Q: What is the target, and where does the binder sit?

A: It is a single-stranded DNA-binding protein from Magnetospirillum. The site is mostly beta strand, flanked by a helix and loops, and the 79-residue minibinder meets it with helices 1 and 3. Every statement about structure or binding here comes from computation, not experiment.

Q: The target sequence is MYNLNTVMLAGRLGADAEIKTLPGGKGKVASFSLAVDRSYKDSTGKWHNETDWFRVVTFQPTLIDKVLAKQGTKGRLVFVQGALRQRNWNDKDTGEVRSSVEIEVDNTGGITAVVEDKA

The starting binder is SDDEDLEAGVRFLIRFLERLVAMLEARYGRRARGVIRRVRREIRRARRRIGRDHRRLLRALARAVEEISRFIEEVRRRQ

Computed backbone of the complex, before any changes:
């Protein structure tokens, strides 16, 4: 069977990770925005830098409690392996169908953070 | 403990790098031989040093990811 969905990213958190407790004792969810820089050269030979923004989500208790709760702060360099997930919903105010793509990290992937020296 | 959590991060980043090395080998073959050798050396060093100064190990392994990124960018520039 030819089903493959894996994403590897390295980047920095745009803000502190959000951690929410799910109702009914169903555990936690954490999410954060991840900034991934890229450079490209235009037709005149000039270099440009752009930032791609990705939303990362995990329900894994070990990643939430041992990585994100401790190290999931704005600007933190992290390495992520997860899968693309499409989310669809209806806007409460307008009724419009909305869609987004997130990176979900489950037990087949991971998140790790690096503590950097300021000097 | 916090040290055990950092050790898990080191082990994850080693696996992360091993996957990148496999991609480099498949995609670039001999062109990537130098960067693969250097990254594999860093992986071996990190494995031997697990249990000591995991924050430093994480930073060293992160630099190895950066070496891979720089190699890929260099290949693109020579197109």
């Amino acid at each position: 069977m030819y089903n493959l969905n894996t994403v590897m990213l390295a980047g920095r958190l745009g803000a502190d990770a959000e951690i929410k407790t799910l109702p009914g004792g169903k555990g936690k969810v954490a999410s954060f925005s991840l900034a991934v820089d890229r450079s490209y050269k235009d037709s005149t030979g000039k270099w440009h830098n752009e930032t791609d923004w990705f939303r990362v989500v995990t329900f894994q208790p070990t990643l939430i409690d041992k990585v994100l709760a401790k190290q999931g702060t704005k600007g933190r360099l992290v390495f992520v392996q997860g899968a693309l997930r499409q989310r669809n919903w209806n806007d409460k105010d307008t009724g419009e169908v909305r869609s987004s793509v997130e990176i979900e990290v489950d037990n087949t992937g991971g998140i790790t953070a690096v503590v950097e020296d300021k000097a | 403990s916090d040290d055990e959590d950092l050790e898990a991060g080191v082990r994850f980043l080693i696996r992360f790098l091993e996957r990148l090395v496999a991609m480099l080998e498949a995609r670039y073959g001999r062109r990537a031989r130098g960067v693969i050798r250097r990254v594999r050396r860093e992986i071996r060093r990190a494995r031997r040093r697990i249990g000591r100064d995991h924050r430093r190990l994480l930073r060293a392994l992160a630099r190895a990811v950066e070496e891979i990124s720089r190699f890929i960018e260099e290949v693109r520039r020579r197109q």

How do they fit together?

A: The binder's Phe12, Leu13, Phe16, Ala62 and Val65 surround the target's Phe79, while its Phe16, Arg19 and Leu20 cover the target's Met8. Polar contacts lie toward the edges. Each candidate carries binder mutations and is compared with the reference, the best design so far.

Q: How would binding shift if the binder took on Phe16 to Met and Arg59 to Phe?

A: It would probably weaken sharply, and no reliable pose emerges. Position 16 gives up the ring lying against the target's Met8 and Phe79. Phe at 59 cannot reproduce arginine's salt bridge to the target's Asp117 or its hydrogen bond to the Val115 backbone.

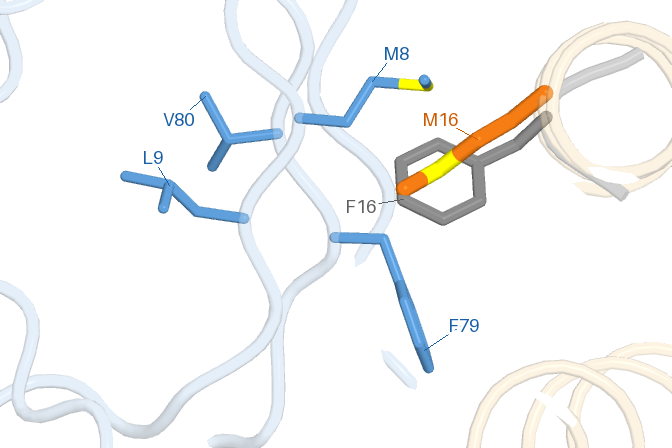
Phe16 to Met near the target's Met8 and Phe79, with the old side chain gray, the new one orange and target residues blue. The close-ups each come from a single predicted structure, whose polar contacts are dashed; the description keeps to bonds found in a majority of the models.

Q: Would Gly9 to Met with Leu58 to Trp hurt the binder's grip?

A: Yes, predicted binding falls steeply, leaving the placement uncertain. Both original residues graze the target's Thr112, and Leu58 also brushes Ala113 and Val114. There may be no room for more bulk against this strand.

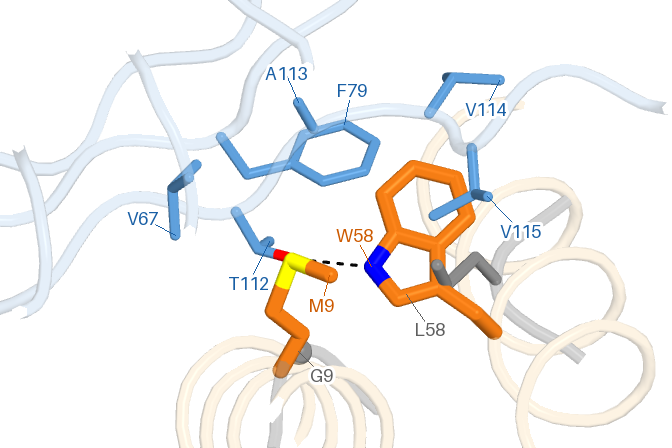
Leu58 to Trp and Gly9 to Met beside the target's Thr112, Ala113 and Val114.

Q: Would Asp2 to Glu, Leu13 to Ile and Arg76 to Ala disrupt binding?

A: Yes, severely in the prediction, which finds no dependable arrangement. Asp2 pairs with the target's Lys70, Leu13 rests on Phe79, and Arg76 skims Ser39. A longer acid or an isoleucine branched near the backbone could spoil the fit, but the effects cannot be separated.

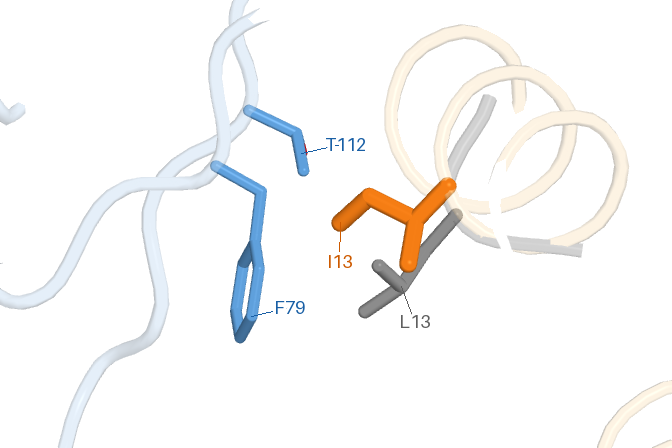
Leu13 to Ile, overlaid on the reference pose, by the target's Phe79 and Thr112.

Q: Is the candidate with Phe12 to Glu and Leu13 to Phe predicted to bind less well than the reference?

A: Yes, far weaker binding is predicted, with no trustworthy pose. The binder's Phe12 spans the target's Phe79, Gln81, Gly110 and Thr112. Glutamate would put a charge on that packed surface, while a ring at 13 may crowd Phe79.

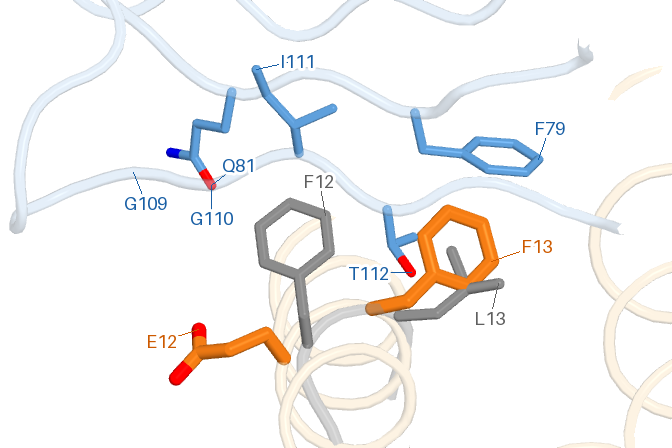
Phe12 to Glu and Leu13 to Phe, overlaid on the reference pose, near the target's Phe79, Gln81 and Thr112.

Q: What happens if we go with Val75 to Ala and Arg77 to Tyr?

A: Predicted binding improves, and this becomes the reference. Arg77 lies only against the target's Trp47, whereas tyrosine also reaches Tyr40 and Lys41. A flat ring plausibly suits those aromatics and the lysine's hydrocarbon stem. Position 75 has no steady contact either way, though it could contribute indirectly.

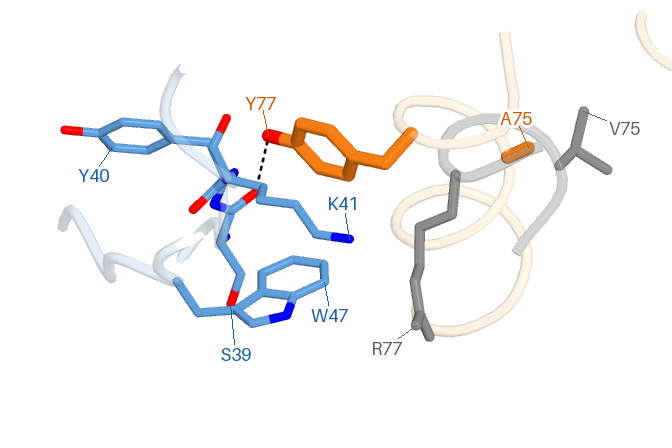
Arg77 to Tyr and Val75 to Ala, with the target's Tyr40, Lys41 and Trp47.

Q: How would binding respond to Asp5 to Gln and Arg59 to Lys?

A: It would likely weaken, so the reference stands. Gln5 still touches the target's Lys66 but, being neutral, loses the salt bridge to Lys70. Lys59 keeps the bridge to the target's Asp117 without arginine's packing against Glu116 and Asp117.

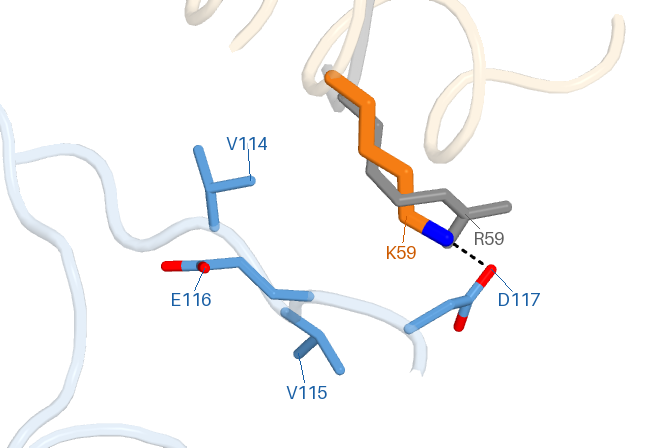
Arg59 to Lys beside the target's Glu116 and Asp117.

Q: Would Phe16 to Leu with Leu20 to Val loosen the grip?

A: Yes, greatly, according to a prediction that cannot place the binder with confidence. Both original residues cover the target's Met8, and Phe16 also meets Phe79. The replacements are hydrophobic but smaller, and may leave the patch underfilled.

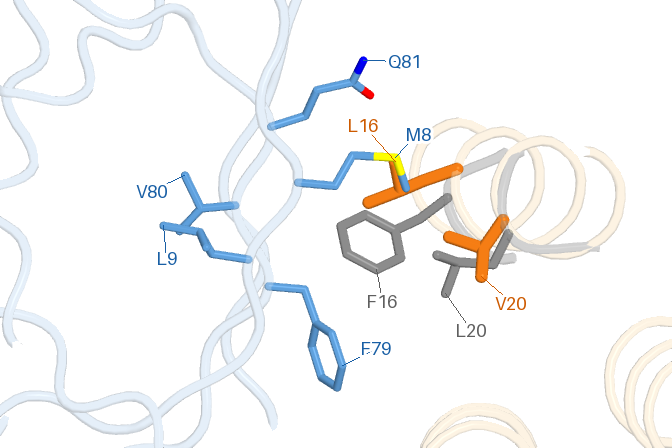
Phe16 to Leu and Leu20 to Val, overlaid on the reference pose, near the target's Met8 and Phe79.

Q: Would Phe16 to Gln with Arg19 to Tyr disturb binding?

A: Yes, the modelled loss is large and the pose unresolved. Glutamine brings a polar amide to the target's greasy Met8 and Phe79. Tyrosine may also be unable to copy Arg19, which lies along the target's Met8 and Gln81 and hydrogen-bonds to the latter.

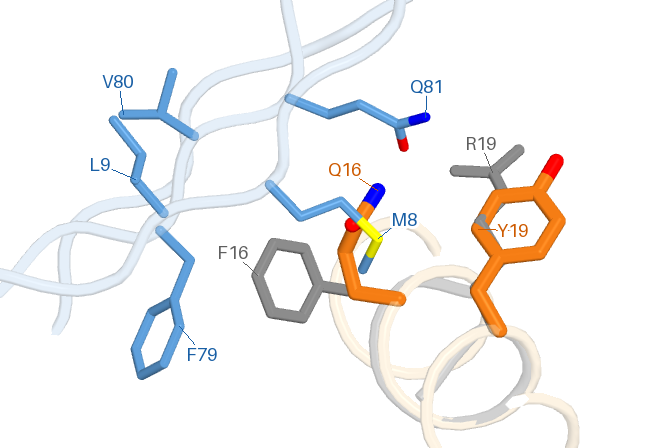
Arg19 to Tyr and Phe16 to Gln, overlaid on the reference pose, by the target's Met8, Phe79 and Gln81.

Q: Is the candidate with His54 to Asn and Glu74 to Arg expected to bind less well than the reference?

A: No, better binding is expected, and both mutations are carried forward. Neither position steadily touches the target before or after, so direct contacts do not explain it. Elsewhere, the binder's Leu13 gains the target's Thr112 and its Leu58 gains Val114, perhaps through a small change in seating.

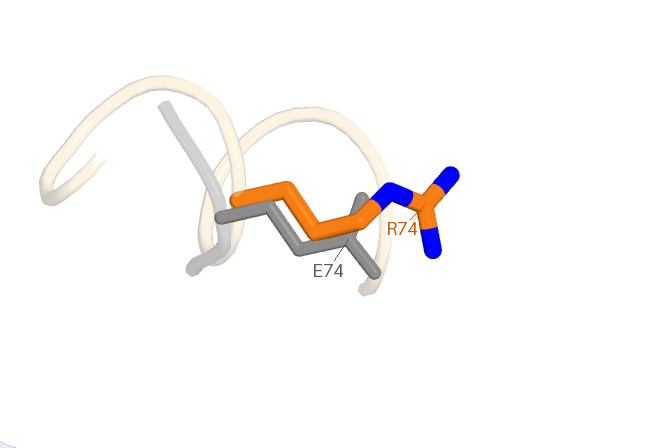
Glu74 to Arg, with no target residue close enough to be drawn.

Q: What happens with Arg59 to Lys and Glu73 to Leu?

A: Predicted binding gets much weaker, with no credible pose. In the reference, Arg59 hydrogen-bonds to the target's backbone at Val115, and Glu73 does so at Ser39. Leucine's side chain cannot make such a bond, and lysine keeps the charge but lacks arginine's broad bonding tip.

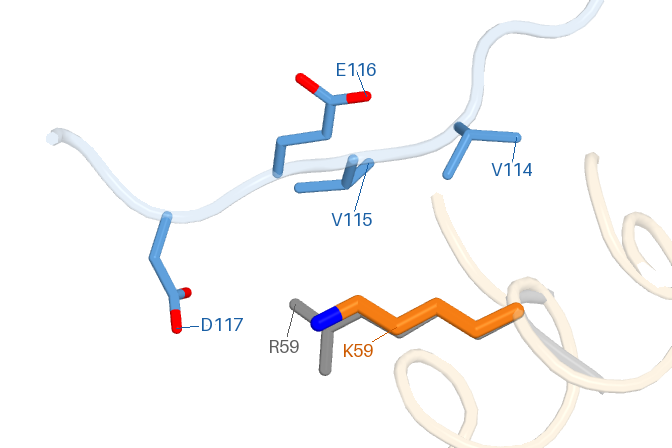
Arg59 to Lys near the target's Val115, Glu116 and Asp117.

Q: How would binding shift with Leu13 to Met, Arg52 to Asn and Arg59 to Asn?

A: It would probably strengthen, making this the new reference. Asn59 gives up the salt bridge but keeps the hydrogen bond to the target's Val115 backbone, bonds to both backbone and side chain of Asp117, and nestles against Glu116. A short amide seems well matched to this loop.

Met13 retains the target's Phe79 but loses Thr112, loop position 52 remains without steady contact, and the binder's Arg55 now rests on the target's Val115. No one mutation can be given the credit.

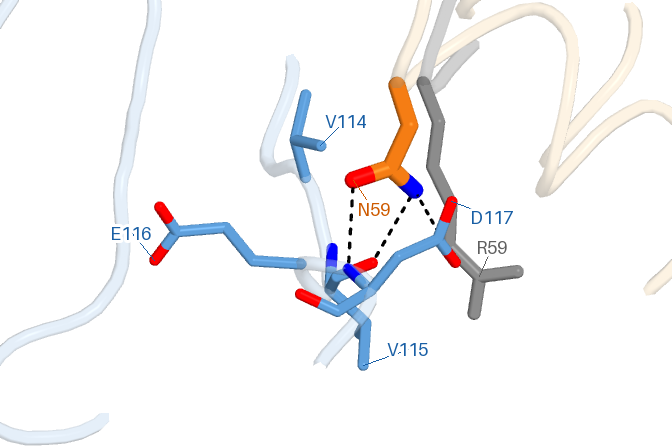
Arg59 to Asn alongside the target's Val115, Glu116 and Asp117.

Q: Would Phe16 to Gln with Ala62 to Met hurt the grip?

A: Yes, predicted binding is far weaker. Met62 adds the target's Leu77 and Val78 to alanine's contacts with Phe79 and Val114, and other binder residues gain packing too. But Gln16 leaves the target's Met8 for Gln81, and the binder loses hydrogen bonds from Arg19 to Gln81 and from Asn59 to the Asp117 backbone. The extra packing may come from a shift that spoils better interactions.

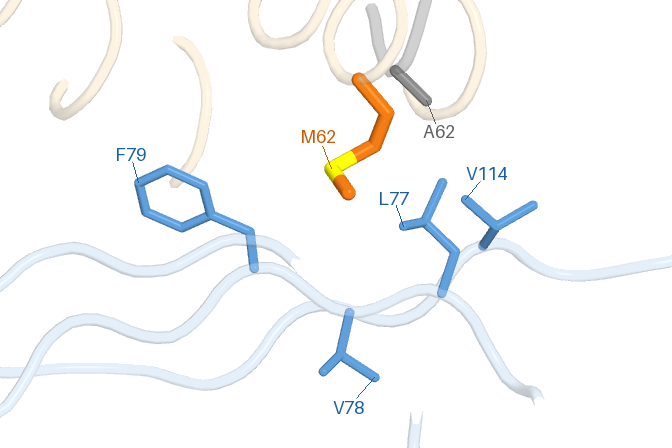
Ala62 to Met among the target's Leu77, Val78, Phe79 and Val114.

Q: Would Phe12 to Val, Asn59 to Asp and Glu73 to Gln disrupt binding?

A: Yes, heavily in the model, and no convincing complex forms. Valine lacks Phe12's reach across the target's strands. Asp59 cannot donate hydrogen bonds as asparagine does, and may repel the target's Glu116 and Asp117. Gln73 could alter the bond to the target's Ser39.

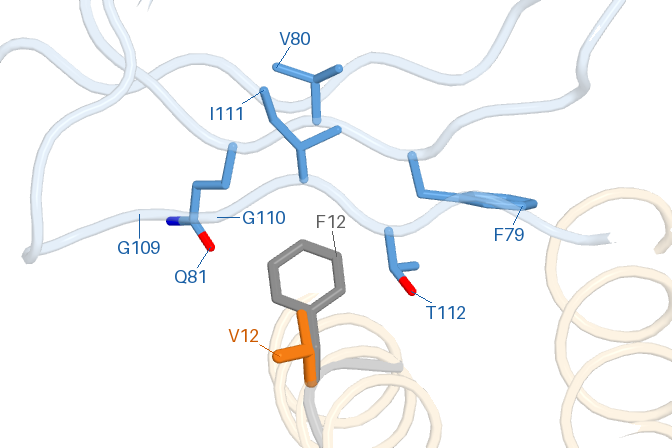
Phe12 to Val, overlaid on the reference pose, near the target's Phe79, Gln81, Gly110 and Thr112.

Q: Is poorer binding expected from Asp5 to Ala with Val65 to Leu?

A: Yes, much poorer binding is expected, and the pose is uncertain. Alanine cannot form Asp5's salt bridges to the target's Lys66 and Lys70. Val65 already touches the target's Phe79, so the longer leucine might crowd it.

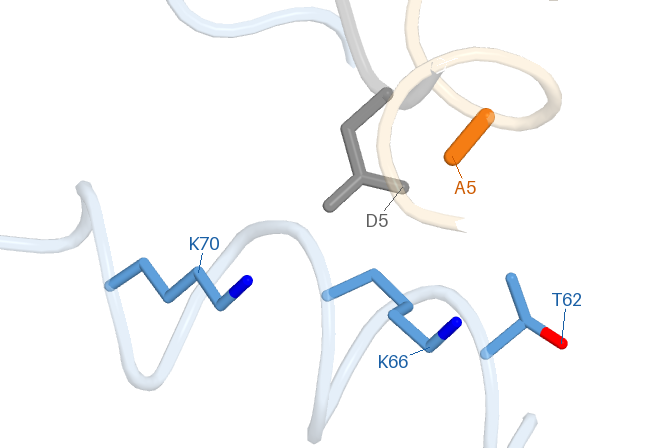
Asp5 to Ala by the target's Lys66 and Lys70.

Q: What happens if we go with Asp2 to Glu and Asp5 to Glu?

A: Binding is predicted to get far weaker. Glu2 loses aspartate's salt bridge to the target's Lys70 and finds no steady partner. Glu5 lies against both Lys66 and Lys70 but bridges only to Lys70. With charge unchanged, side-chain length appears to matter here.

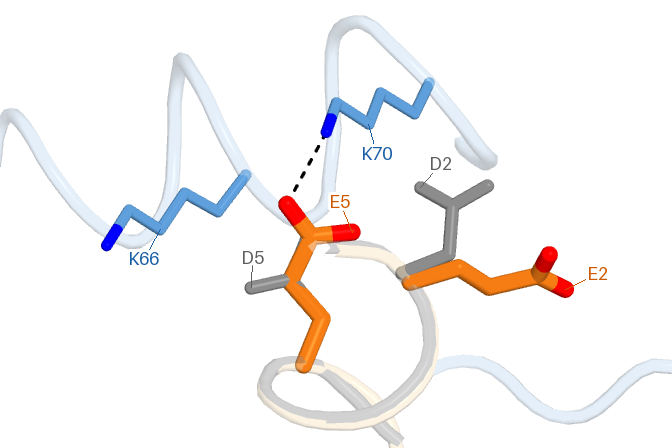
Asp5 to Glu and Asp2 to Glu facing the target's Lys66 and Lys70.

Q: How would binding change with Asp5 to Ser and Met13 to Lys?

A: It would likely weaken greatly, with no reliable placement. Serine has no charge to offer the target's lysines, and Lys13 brings one to the spot where methionine sits on the target's hydrophobic Phe79.

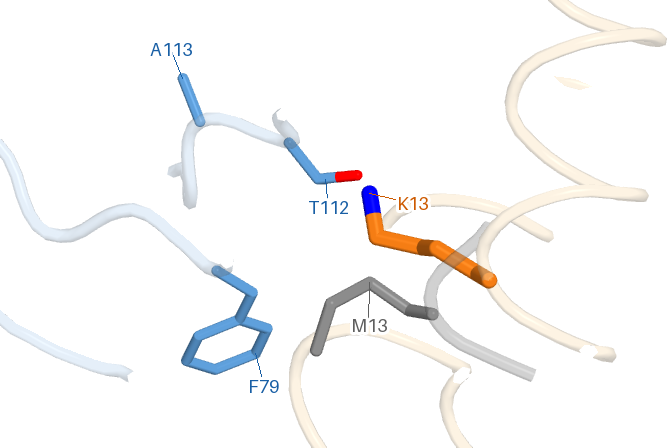
Met13 to Lys near the target's Phe79 and Thr112.

Q: Would Gly9 to Phe with Arg55 to Lys hurt the grip?

A: Yes, the predicted drop is large, and no clear pose remains. A ring in place of Gly9 may collide with the target around Thr112, in keeping with the earlier methionine candidate. Lysine could also weaken Arg55's packing on the target's Val115.

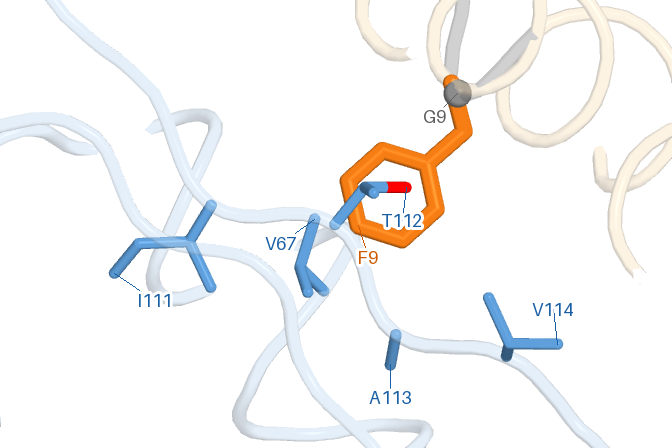
Gly9 to Phe, overlaid on the reference pose, beside the target's Ile111, Thr112 and Ala113.

Q: Would Phe16 to Leu with Glu73 to His disrupt binding?

A: Yes, computed binding is far weaker and the arrangement unresolved. Leucine offers the target's Met8 and Phe79 less surface, and histidine may miss Glu73's bond to the target's Ser39 backbone. Every candidate replacing Phe16 fares badly, though each carries another mutation.

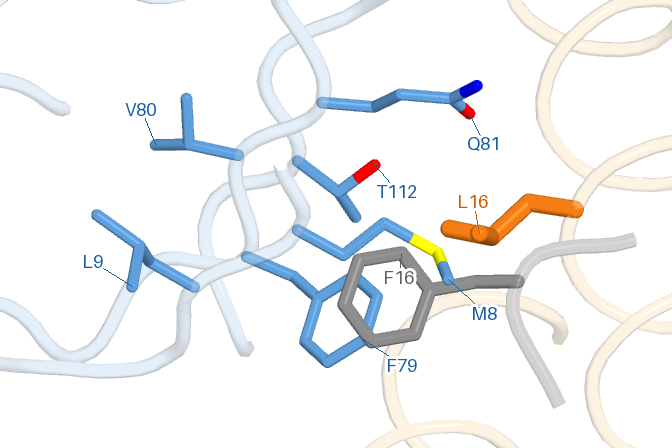
Phe16 to Leu near the target's Met8 and Phe79.

Q: Which design is best overall?

A: The one carrying Leu13 to Met, Arg52 to Asn, His54 to Asn, Arg59 to Asn, Glu74 to Arg, Val75 to Ala and Arg77 to Tyr. It is predicted to bind far better than the start, with a confidently modelled interface.

Its sequence is SDDEDLEAGVRFMIRFLERLVAMLEARYGRRARGVIRRVRREIRRARRRIGNDNRRLLNALARAVEEISRFIERARYRQ

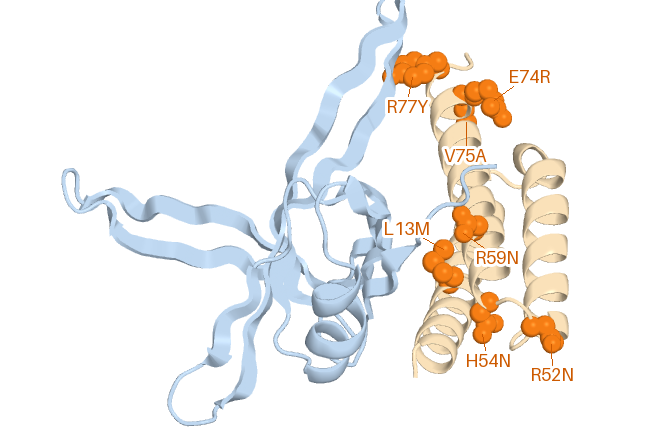
The final complex, with the target pale blue, the binder pale orange and side chains that differ from the start as orange spheres.

Q: What does this target want from a binder?

A: Mutations always come in groups here, so preferences at single positions are inferences. The predictions favor a snug hydrophobic center over the target's Met8 and Phe79: phenylalanines at binder positions 12 and 16, methionine or leucine at 13, leucine at 20, and compact Ala62 and Val65, with Arg19 bonding to the target's Gln81.

Around it, they favor aspartates at binder positions 2 and 5 for the target's Lys66 and Lys70, Arg55 and Asn59 along the target's Val115 to Asp117, Glu73 for the Ser39 backbone, and Tyr77 against Tyr40, Lys41 and Trp47.

They argue against shrinking the central rings, putting charge beside the target's Phe79, adding bulk at binder positions 9, 58, 62 or 65, lengthening or neutralizing the aspartates, and placing an acid at 59.